Antibody variants against a frog ASC protein

The target was apoptosis-associated speck-like protein containing a CARD (ASC) from Hyloidea, possibly a single domain of it: MSGYTSQETTKMEDQGAAAGDENHFVDEHRTELIQRVTLVSPILDDLLQLRLLTCEAYNKVRRIQTSEDQMRELYDYVNSWGSKDKDKFLQSLIKHNSPLIRDLEGS

The starting antibody Fv was: VH: EVQLVESGGGLVQPGGSLRLSCAASGFTFRYSSAHWVRQAPGKGLEWVASIYLSSGDTYYADSVKGRFTISADTSKNTAYLQMNSLRAEDTAVYYCARESPPRPGSLVIKSYYWGQGTLVTVSS VL: DIQMTQSPSSLSASVGDRVTITCRASQDIGFLLAWYQQKPGKAPKLLIYSADRLYSGVPSRFSGSRSGTDFTLTISSLQPEDFATYYCQQFDIVTRIRTFGQGTKVEIK

The predicted pose of the binder on its target:
């Protein structure tokens, strides 16, 4: 069987996000987080340290002028993350944007 | 009425095994989690293990890793703790707790329940 | 590993007193801290979650607060049924590890 192109499979089963069930918090509140998170740089720093962003992705988002568009670009990466990686993003949100996260939890 | 009933406790020799059960009645939630928390005689509370029923993910305290296994049977609305290689320091009342957030990853607690505990005694 | 340092280990108080119990986390845990009440021979009961949110059915004399890594449970006017042991518990959302403080026994004076 040498020389055949192997089929790619998507490994989304253990992630929990959007698997026909209720979404992860960061997916459920995507629009509110894009609109209301203003302290984006500390979140990007955490995600780089956790190796959830490459240096290239980190720099690309950092160069964007508005916080809303930074968050919008960040979600292009977040969409491919599993549930455990989204937990790390949520931890960073709690750390740097605590009042917003508390408000979105339905207070 | 919601009830959690632990069972399976008893006297066992060091190196032995026990399986604890936590049967829930009066609720089933897709996104519930089950937890085991123990309390040695005269001591404080210690978290032991958790299972998240929607994903099947399991988590353990370092003190029990490799020896204890948490599992669940959703058709019986029951969580289990398989305890192997028991030691004297595992002697405790073992409580089952269930919590049910409204969605995965939520920090809001919709429902939260504890059982009355089952005693495990590990001694020669 | 996150350590929770709870103080005091015990206190004596009278009915009507304001009681304050503290927990300090060894590192930043955000607002992910709960307070439990336990009476002898009984299972613990959740009082406060997310540092300051009152669980359903818990009397309003109980409140929680956070300042950085310091967390406080306050009972504004102690009642006879409040004599118990209180525990804080942190939750690490990434590791899913939970850690209790060592407890505070509130005794009748």
């Amino acid at each position: 069987m040498s020389g055949y192109t192997s089929q790619e499979t998507t490994k989304m089963e253990d992630q929990g996000a959007a698997a026909g069930d209720e979404n992860h918090f960061v997916d459920e509140h995507r629009t509110e987080l894009i609109q209301r998170v203003t302290l984006v740089s500390p979140i990007l720093d955490d995600l780089l340290q956790l190796r959830l962003l490459t240096c290239e992705a980190y720099n690309k988002v950092r160069r964007i002028q508005t916080s809303e568009d930074q968050m919008r670009e960040l979600y292009d990466y977040v969409n491919s993350w599993g549930s455990k990686d989204k937990d790390k993003f949520l931890q960073s949100l709690i750390k740097h944007n605590s009042p917003l996260i508390r408000d979105l939890e339905g207070s | 009425e919601v009830q959690l009933v632990e069972s399976g406790g008893g006297l066992v020799q060091p190196g032995g095994s026990l399986r604890l059960s936590c049967a829930a009645s009066g609720f089933t939630f897709r996104y519930s989690s089950a937890h085991w928390v123990r309390q040695a005689p005269g001591k404080g509370l210690e978290w032991v293990a958790s299972i998240y029923l929607s994903s099947g993910d399991t988590y353990y305290a370092d003190s029990v890793k490799g020896r204890f296994t948490i599992s669940a049977d959703t058709s019986k609305n029951t969580a289990y703790l398989q305890m192997n290689s028991l030691r004297a320091e595992d002697t405790a009342v073992y409580y089952c707790a269930r919590e049910s957030p409204p969605r995965p990853g939520s920090l809001v607690i919709k429902s939260y329940y504890w059982g009355q505990g089952t005693l495990v005694t590990v001694s020669s | 590993d996150i350590q929770m340092t709870q103080s005091p280990s015990s206190l004596s108080a009278s009915v009507g007193d304001r009681v304050t119990i503290t927990c300090r986390a060894s590192q930043d845990i955000g607002f992910l801290l709960a307070w439990y009440q336990q009476k002898p021979g009984k299972a613990p009961k959740l009082l406060i979650y997310s540092a300051d949110r009152l669980y359903s059915g818990v009397p309003s004399r109980f409140s929680g607060s956070r300042s950085g890594t310091d967390f406080t449970l306050t009972i504004s006017s102690l009642q006879p049924e409040d004599f118990a042991t209180y525990y804080c518990q942190q939750f690490d959302i990434v590791t899913r590890i939970r850690t209790f403080g060592q407890g505070t026994k509130v005794e009748i004076k």

The site combined an acidic stretch around Glu22 and Glu28 with a helical surface from Asp87 to Glu105, where hydrophobic Ile94 lay among charged residues. All structures and binding effects here were computed, and none was measured. Antibody residues carry H: (heavy) or L: (light), target residues have no prefix, and numbering is sequential along each chain. Each variant was compared with its parent, the best design so far, and only improvements were carried forward.

H:p.Val108Pro replaced a CDR-H3 residue that packed against Glu105 and hydrogen-bonded to it through the backbone. This variant was predicted to bind far less well than the parent. No reliable pose emerged. Proline lacks a backbone NH and restricts the chain, which may have distorted the loop.

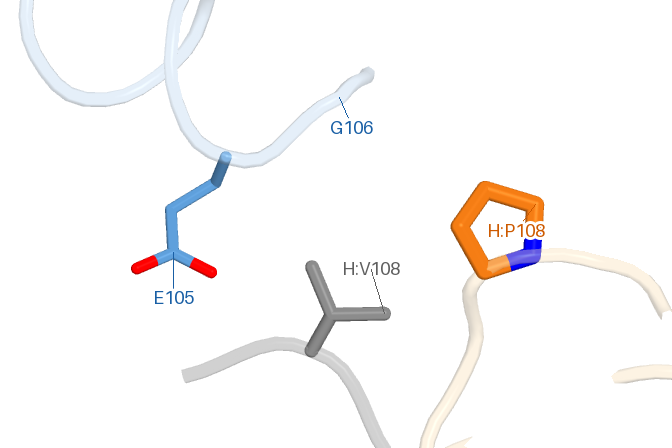
H:p.Val108Pro is laid onto the parent's pose near Glu105 and Gly106, with the old side chain gray, the new one orange and target residues blue. Only one of the repeated predictions is pictured each time, with dashes for its possible hydrogen bonds; only those that persist from model to model count as bonds in the text.

H:p.Phe29Ser, H:p.Leu53Thr and L:p.Gly30Tyr came together. Neither heavy-chain residue had steady target contact, and the CDR-L1 glycine only grazed Ile94. Predicted affinity was far higher, and this variant became the parent. In a shifted pose, L:Tyr30 packed on Ile94 and Lys95, while the other two stayed out of contact. A ring covering nonpolar surface plausibly helped, though its share was not isolated.

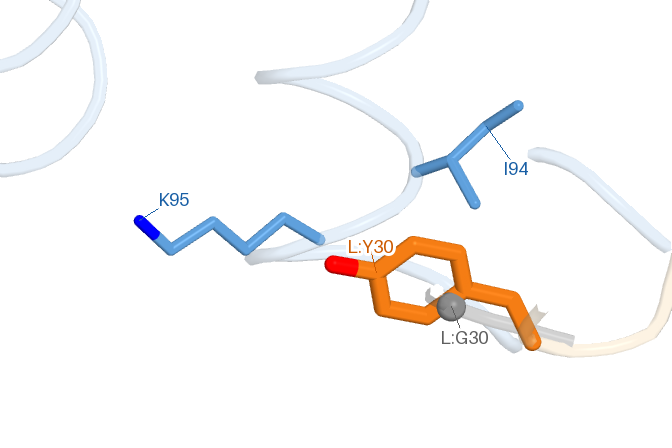
L:p.Gly30Tyr is shown with Ile94 and Lys95.

H:p.Arg30Ser shortened a CDR-H1 residue that rested on Gly20. The target was expected to find this an essentially unchanged partner. Serine brushed Glu22, and the pose moved to bring H:Tyr59 against Lys84. The arginine's contact seemed dispensable.

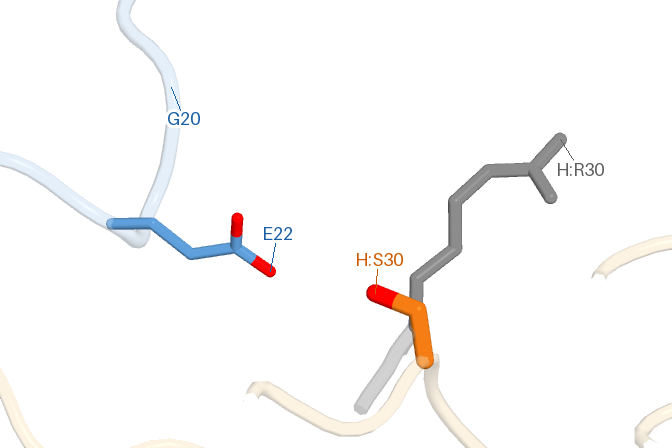
H:p.Arg30Ser is shown with Gly20 and Glu22.

H:p.Pro101Val changed a CDR-H3 residue without steady contact, and L:p.Asp92Glu a CDR-L3 residue that skimmed Gln91. The pair outperformed the parent in predicted binding and was kept. Neither new residue held a contact, so the benefit was probably indirect. As the pose shifted, H:Asp57 formed a salt bridge with Lys84 and H:Arg103 packed on Phe25, while light-chain packing on Leu90 and Ile101 was lost.

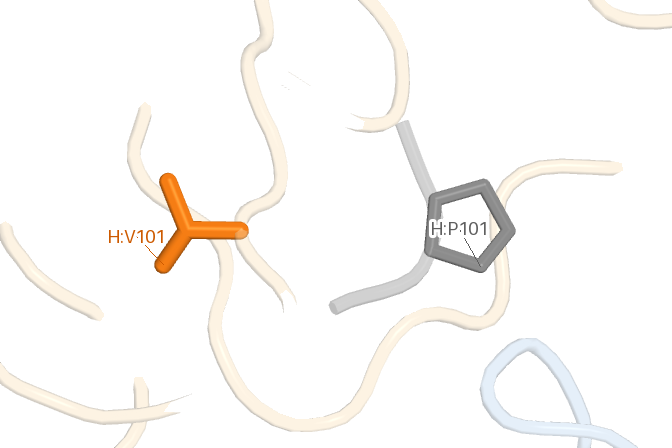
H:p.Pro101Val is shown with the old binder laid onto the new pose and no target residue close enough to draw.

H:p.Val108Arg returned to the valine that packed on and backbone-bonded to Glu105. Computed affinity was higher, making this the new parent. The arginine hardly touched Glu105, and H:Ser106 and H:Leu107 lost their hydrogen bonds to it. However, L:Ser50 bonded to Glu105, and H:Arg103 gained a salt bridge with Glu22 and a hydrogen bond to the Asn23 backbone. The gain seemed to come from reseating the loop.

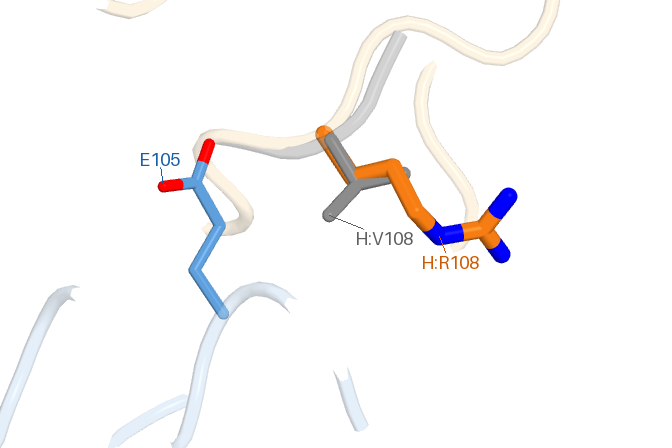
H:p.Val108Arg is shown with Glu105.

H:p.Arg30Lys, H:p.Tyr59Phe and H:p.Ser106Ile were combined. The arginine packed on Gly20 and Asp21 and bonded to the Gly20 backbone, while the tyrosine grazed Lys84 and the serine Phe25. The target was predicted to find this a far looser partner. Lysine made only glancing contacts, and the other replacements held none. The salt bridges from H:Asp57 to Lys84 and H:Arg103 to Glu22 disappeared, a likely cost that could not be assigned to one mutation.

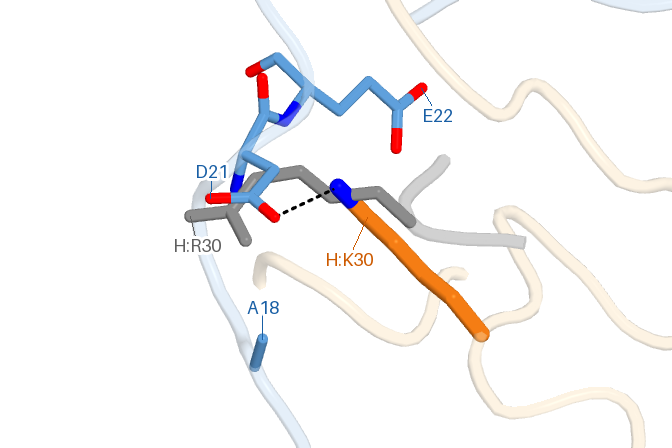
H:p.Arg30Lys is shown near Ala18, Asp21 and Glu22, with the old binder laid onto the new pose.

L:p.Tyr30Val replaced the ring lying on Ile94 and Lys95. This binder roughly matched the parent in modelled binding. Valine kept only the Ile94 contact, suggesting that a small hydrophobic group sufficed here and that Lys95 added little.

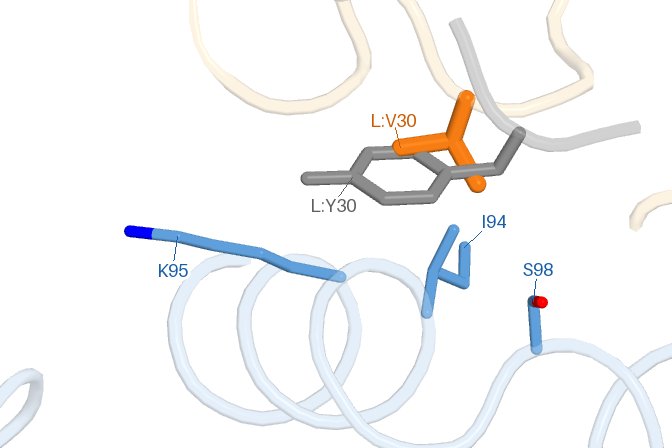
L:p.Tyr30Val is shown with Ile94, Lys95 and Ser98.

H:p.Tyr31Met, L:p.Phe31Tyr and L:p.Tyr49Asp followed. H:Tyr31 packed on Glu22 and bonded to its backbone, L:Phe31 packed on Ile94 and Arg102, and the framework residue L:Tyr49 brushed Glu105. Predicted affinity was lower. Methionine and aspartate made no steady contact, and L:Tyr31 retained Arg102 but left Ile94. The salt bridges to Lys84 and Glu22 also went, so several losses may have added up.

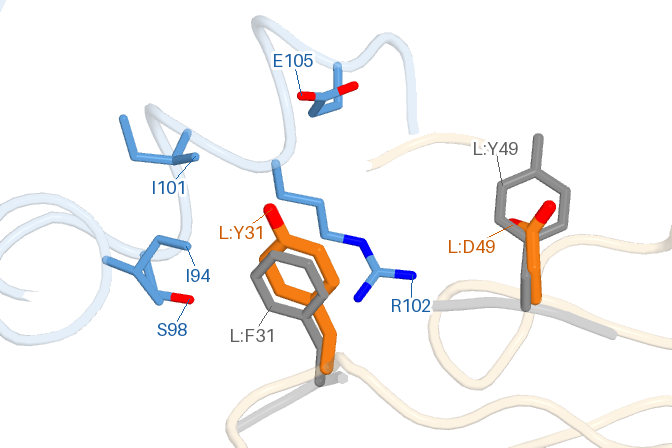
L:p.Phe31Tyr and L:p.Tyr49Asp are shown near Ile94, Arg102 and Glu105, with the old binder laid onto the new pose.

H:p.Leu107Val shortened a CDR-H3 side chain packed against Ile94 and Glu105. The target was expected to hold this variant far more loosely. Valine had no steady contact, and H:Arg103 lost Glu22 in the altered pose. Leucine's extra reach probably let it cover Ile94 and steady the loop.

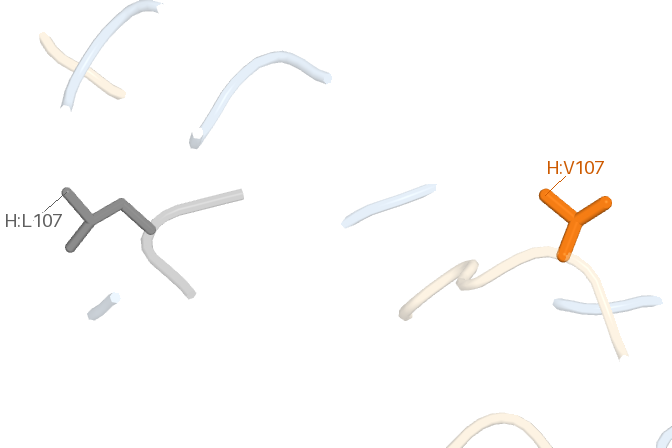
H:p.Leu107Val is shown with the old binder laid onto the new pose and no target residue close enough to draw.

H:p.Arg30Thr removed the arginine on Gly20 and Asp21. Its companion, L:p.Arg53Trp, replaced a CDR-L2 residue that bonded to the Arg102 backbone while sitting near that residue's like charge. Together they about equalled the parent in predicted binding. Threonine packed on Lys11, tryptophan packed on Arg102 and Glu105, and the hydrogen bonds to Glu105 moved from L:Ser50 to CDR-H3. New packing and relief of repulsion may have balanced the lost bonds.

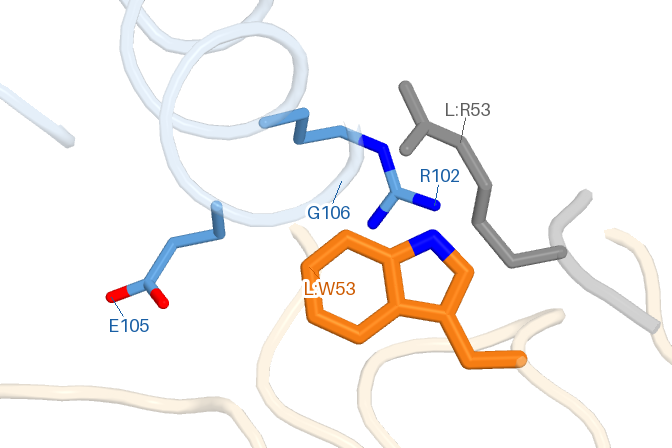
L:p.Arg53Trp is shown with Arg102, Glu105 and Gly106.

H:p.Tyr31Phe, L:p.Tyr30Arg and L:p.Ile93Leu altered residues touching, respectively, Glu22, Ile94 with Lys95, and Asp87 with Ile94. Computed affinity was far lower. With no trustworthy pose, contacts could not explain it. Losing a hydroxyl, placing positive charge near Lys95 and reshaping a side chain against Ile94 were all possible causes.

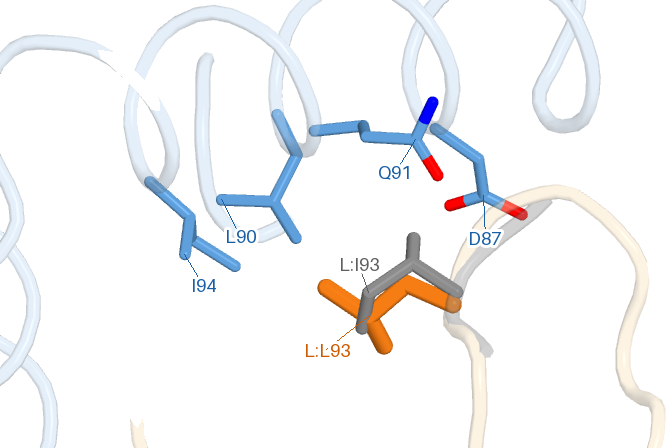
L:p.Ile93Leu is laid onto the parent's pose near Asp87, Leu90, Gln91 and Ile94.

H:p.Arg30Ser was tried again, now that the arginine bonded to the Gly20 backbone and packed on Gly20 and Asp21. The target was predicted to bind it about as tightly as the parent. Serine had no steady contact and H:Arg103 lost its packing on Glu22, but H:Tyr31 gained a bond to the Asp21 backbone, perhaps compensating.

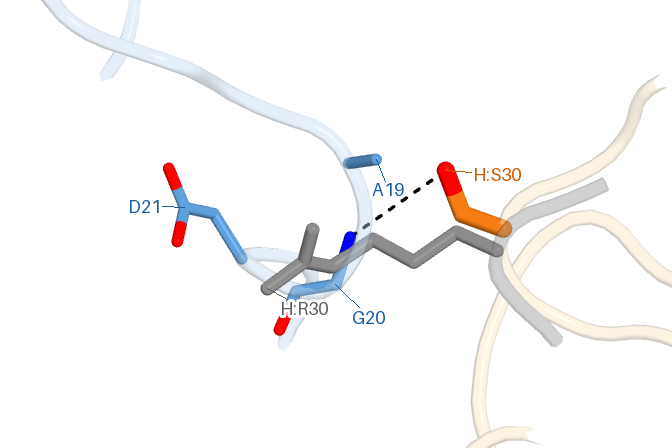
H:p.Arg30Ser is shown with Ala19, Gly20 and Asp21.

H:p.Arg103Lys was paired with L:p.Val94Glu. The arginine formed salt bridges with Glu22 and Glu28, packed on both and on Phe25, and bonded to the Asn23 backbone. The CDR-L3 valine packed on Lys88 and Gln91. This binder fell far short of the parent in predicted binding. Lysine kept only packing on Glu28, whereas glutamate retained valine's partners and added the target's Leu50. Lysine probably could not reproduce the network of arginine's broad guanidinium group, though the mutations were not separated.

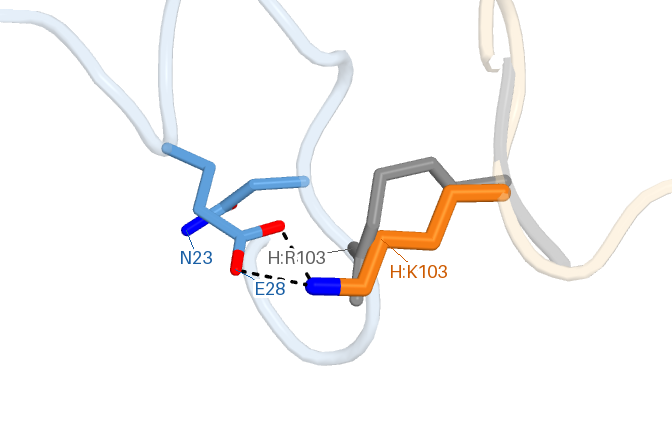
H:p.Arg103Lys is shown near Asn23 and Glu28, with the old binder laid onto the new pose.

H:p.Arg108Pro and L:p.Tyr30Glu replaced the arginine skimming Glu105 and the tyrosine on Ile94 and Lys95. Modelled affinity was far lower. Proline still grazed Glu105 and glutamate touched Ile94, but CDR-H1 lost its bonds to Gly20 and Glu22, and H:Asp57 its salt bridge. Proline may again have distorted CDR-H3, and a charge beside Ile94 may also have hurt.

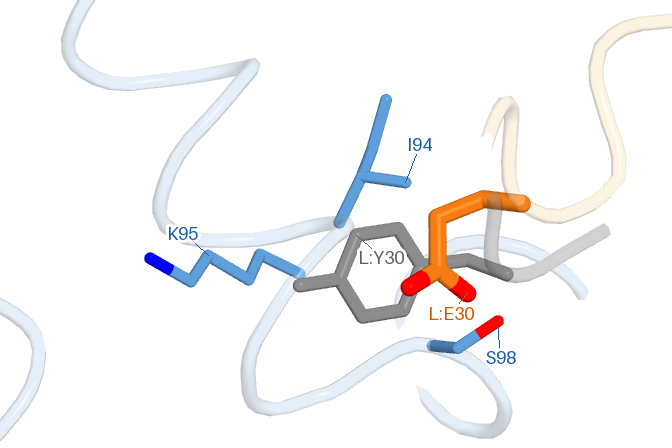
L:p.Tyr30Glu is shown with Ile94, Lys95 and Ser98.

H:p.Tyr31Phe and L:p.Ser50Val removed hydroxyls from residues that hydrogen-bonded to the Glu22 backbone and to Glu105, respectively. The target was expected to find this a looser partner. Phenylalanine had no steady contact, and valine kept only the position's backbone bond to Arg102. Either lost polar contact could have mattered.

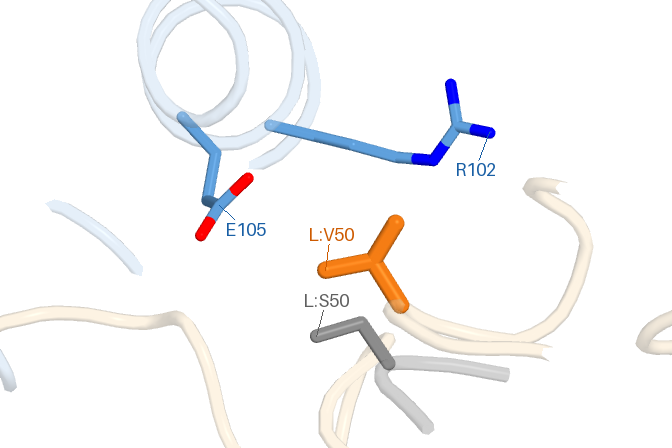
L:p.Ser50Val is shown with Arg102 and Glu105.

H:p.Arg103Lys, L:p.Tyr30Glu and L:p.Val94Trp changed the arginine spanning Glu22 and Glu28, the tyrosine on Ile94 and Lys95, and the valine on Lys88 and Gln91. The combination greatly underperformed the parent in predicted binding. Lysine held Phe25 and a salt bridge with Glu28 but lost Glu22 and Asn23. Glutamate and tryptophan kept their predecessors' partners and added Ser98 and Leu50, respectively, and CDR-H3 regained bonds to Glu105. Those additions apparently could not offset the changes elsewhere, most plausibly the loss of Glu22.

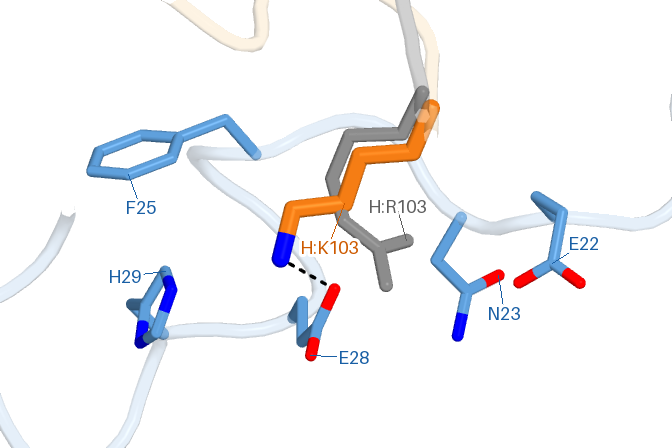
H:p.Arg103Lys is shown near Glu22, Asn23, Phe25 and Glu28, with the old binder laid onto the new pose.

L:p.Phe31Leu replaced the CDR-L1 ring packed on Ile94 and Arg102. Predicted affinity was lower. Leucine reached only Arg102, and although CDR-H3 regained bonds to Glu105, L:Ser50 lost its own. Like tyrosine earlier, leucine left Ile94, suggesting that phenylalanine best fitted the space between the two residues.

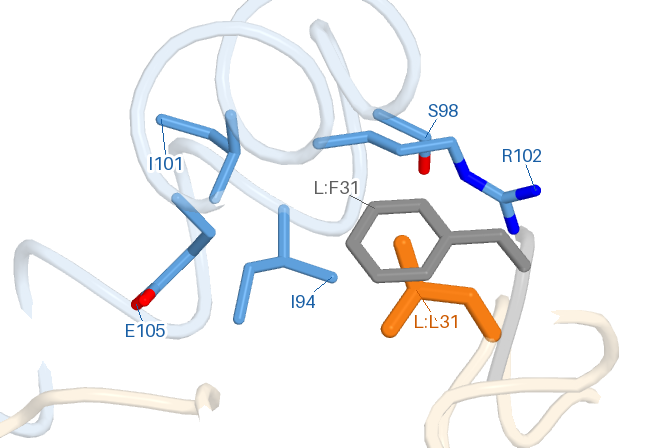
L:p.Phe31Leu is shown with Ile94, Ile101, Arg102 and Glu105.

The best design overall carried H:p.Phe29Ser, H:p.Leu53Thr, H:p.Pro101Val, H:p.Val108Arg, L:p.Gly30Tyr and L:p.Asp92Glu. It was predicted to bind far better than the start, with a confidently modelled interface: VH: EVQLVESGGGLVQPGGSLRLSCAASGFTSRYSSAHWVRQAPGKGLEWVASIYTSSGDTYYADSVKGRFTISADTSKNTAYLQMNSLRAEDTAVYYCARESVPRPGSLRIKSYYWGQGTLVTVSS VL: DIQMTQSPSSLSASVGDRVTITCRASQDIYFLLAWYQQKPGKAPKLLIYSADRLYSGVPSRFSGSRSGTDFTLTISSLQPEDFATYYCQQFEIVTRIRTFGQGTKVEIK

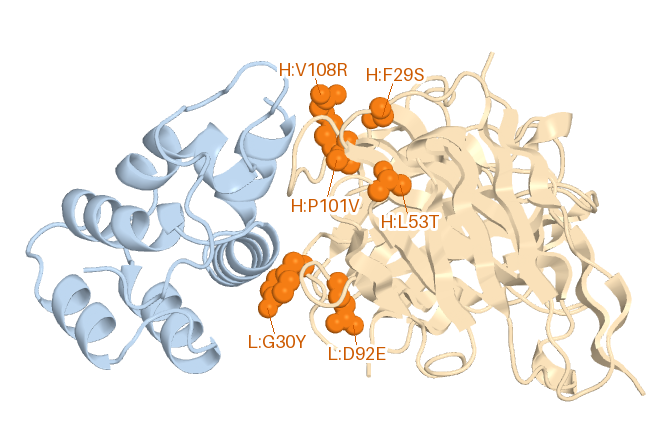
The final complex shows the target in pale blue and the binder in pale orange, with side chains that differ from the start as orange spheres.

The predictions favored nonpolar cover around Ile94. Single mutations supported leucine at H:107 and phenylalanine at L:31, while L:30 accepted tyrosine or valine. L:Ile93 and L:Val94 extended the packing toward Asp87, Lys88 and Gln91.

Around that patch, the favored design matched charges: H:Arg103 with Glu22 and Glu28, H:Asp57 with Lys84, L:Asp52 with Arg102, and L:Arg96 with Asp87. H:Pro104 bonded backbone to backbone with Phe25, and H:Tyr31 and L:Ser50 supplied further hydrogen bonds. Arginine was preferred at H:108 despite little direct contact. H:30 tolerated serine, and extra CDR-H3 bonds to Glu105 did not reliably improve predicted binding.

The predictions argued against proline at H:108, valine at H:107 and leucine at L:31. On evidence from combined mutations only, they also disfavored lysine at H:103, a charge at L:30 and giving up tyrosine at H:31.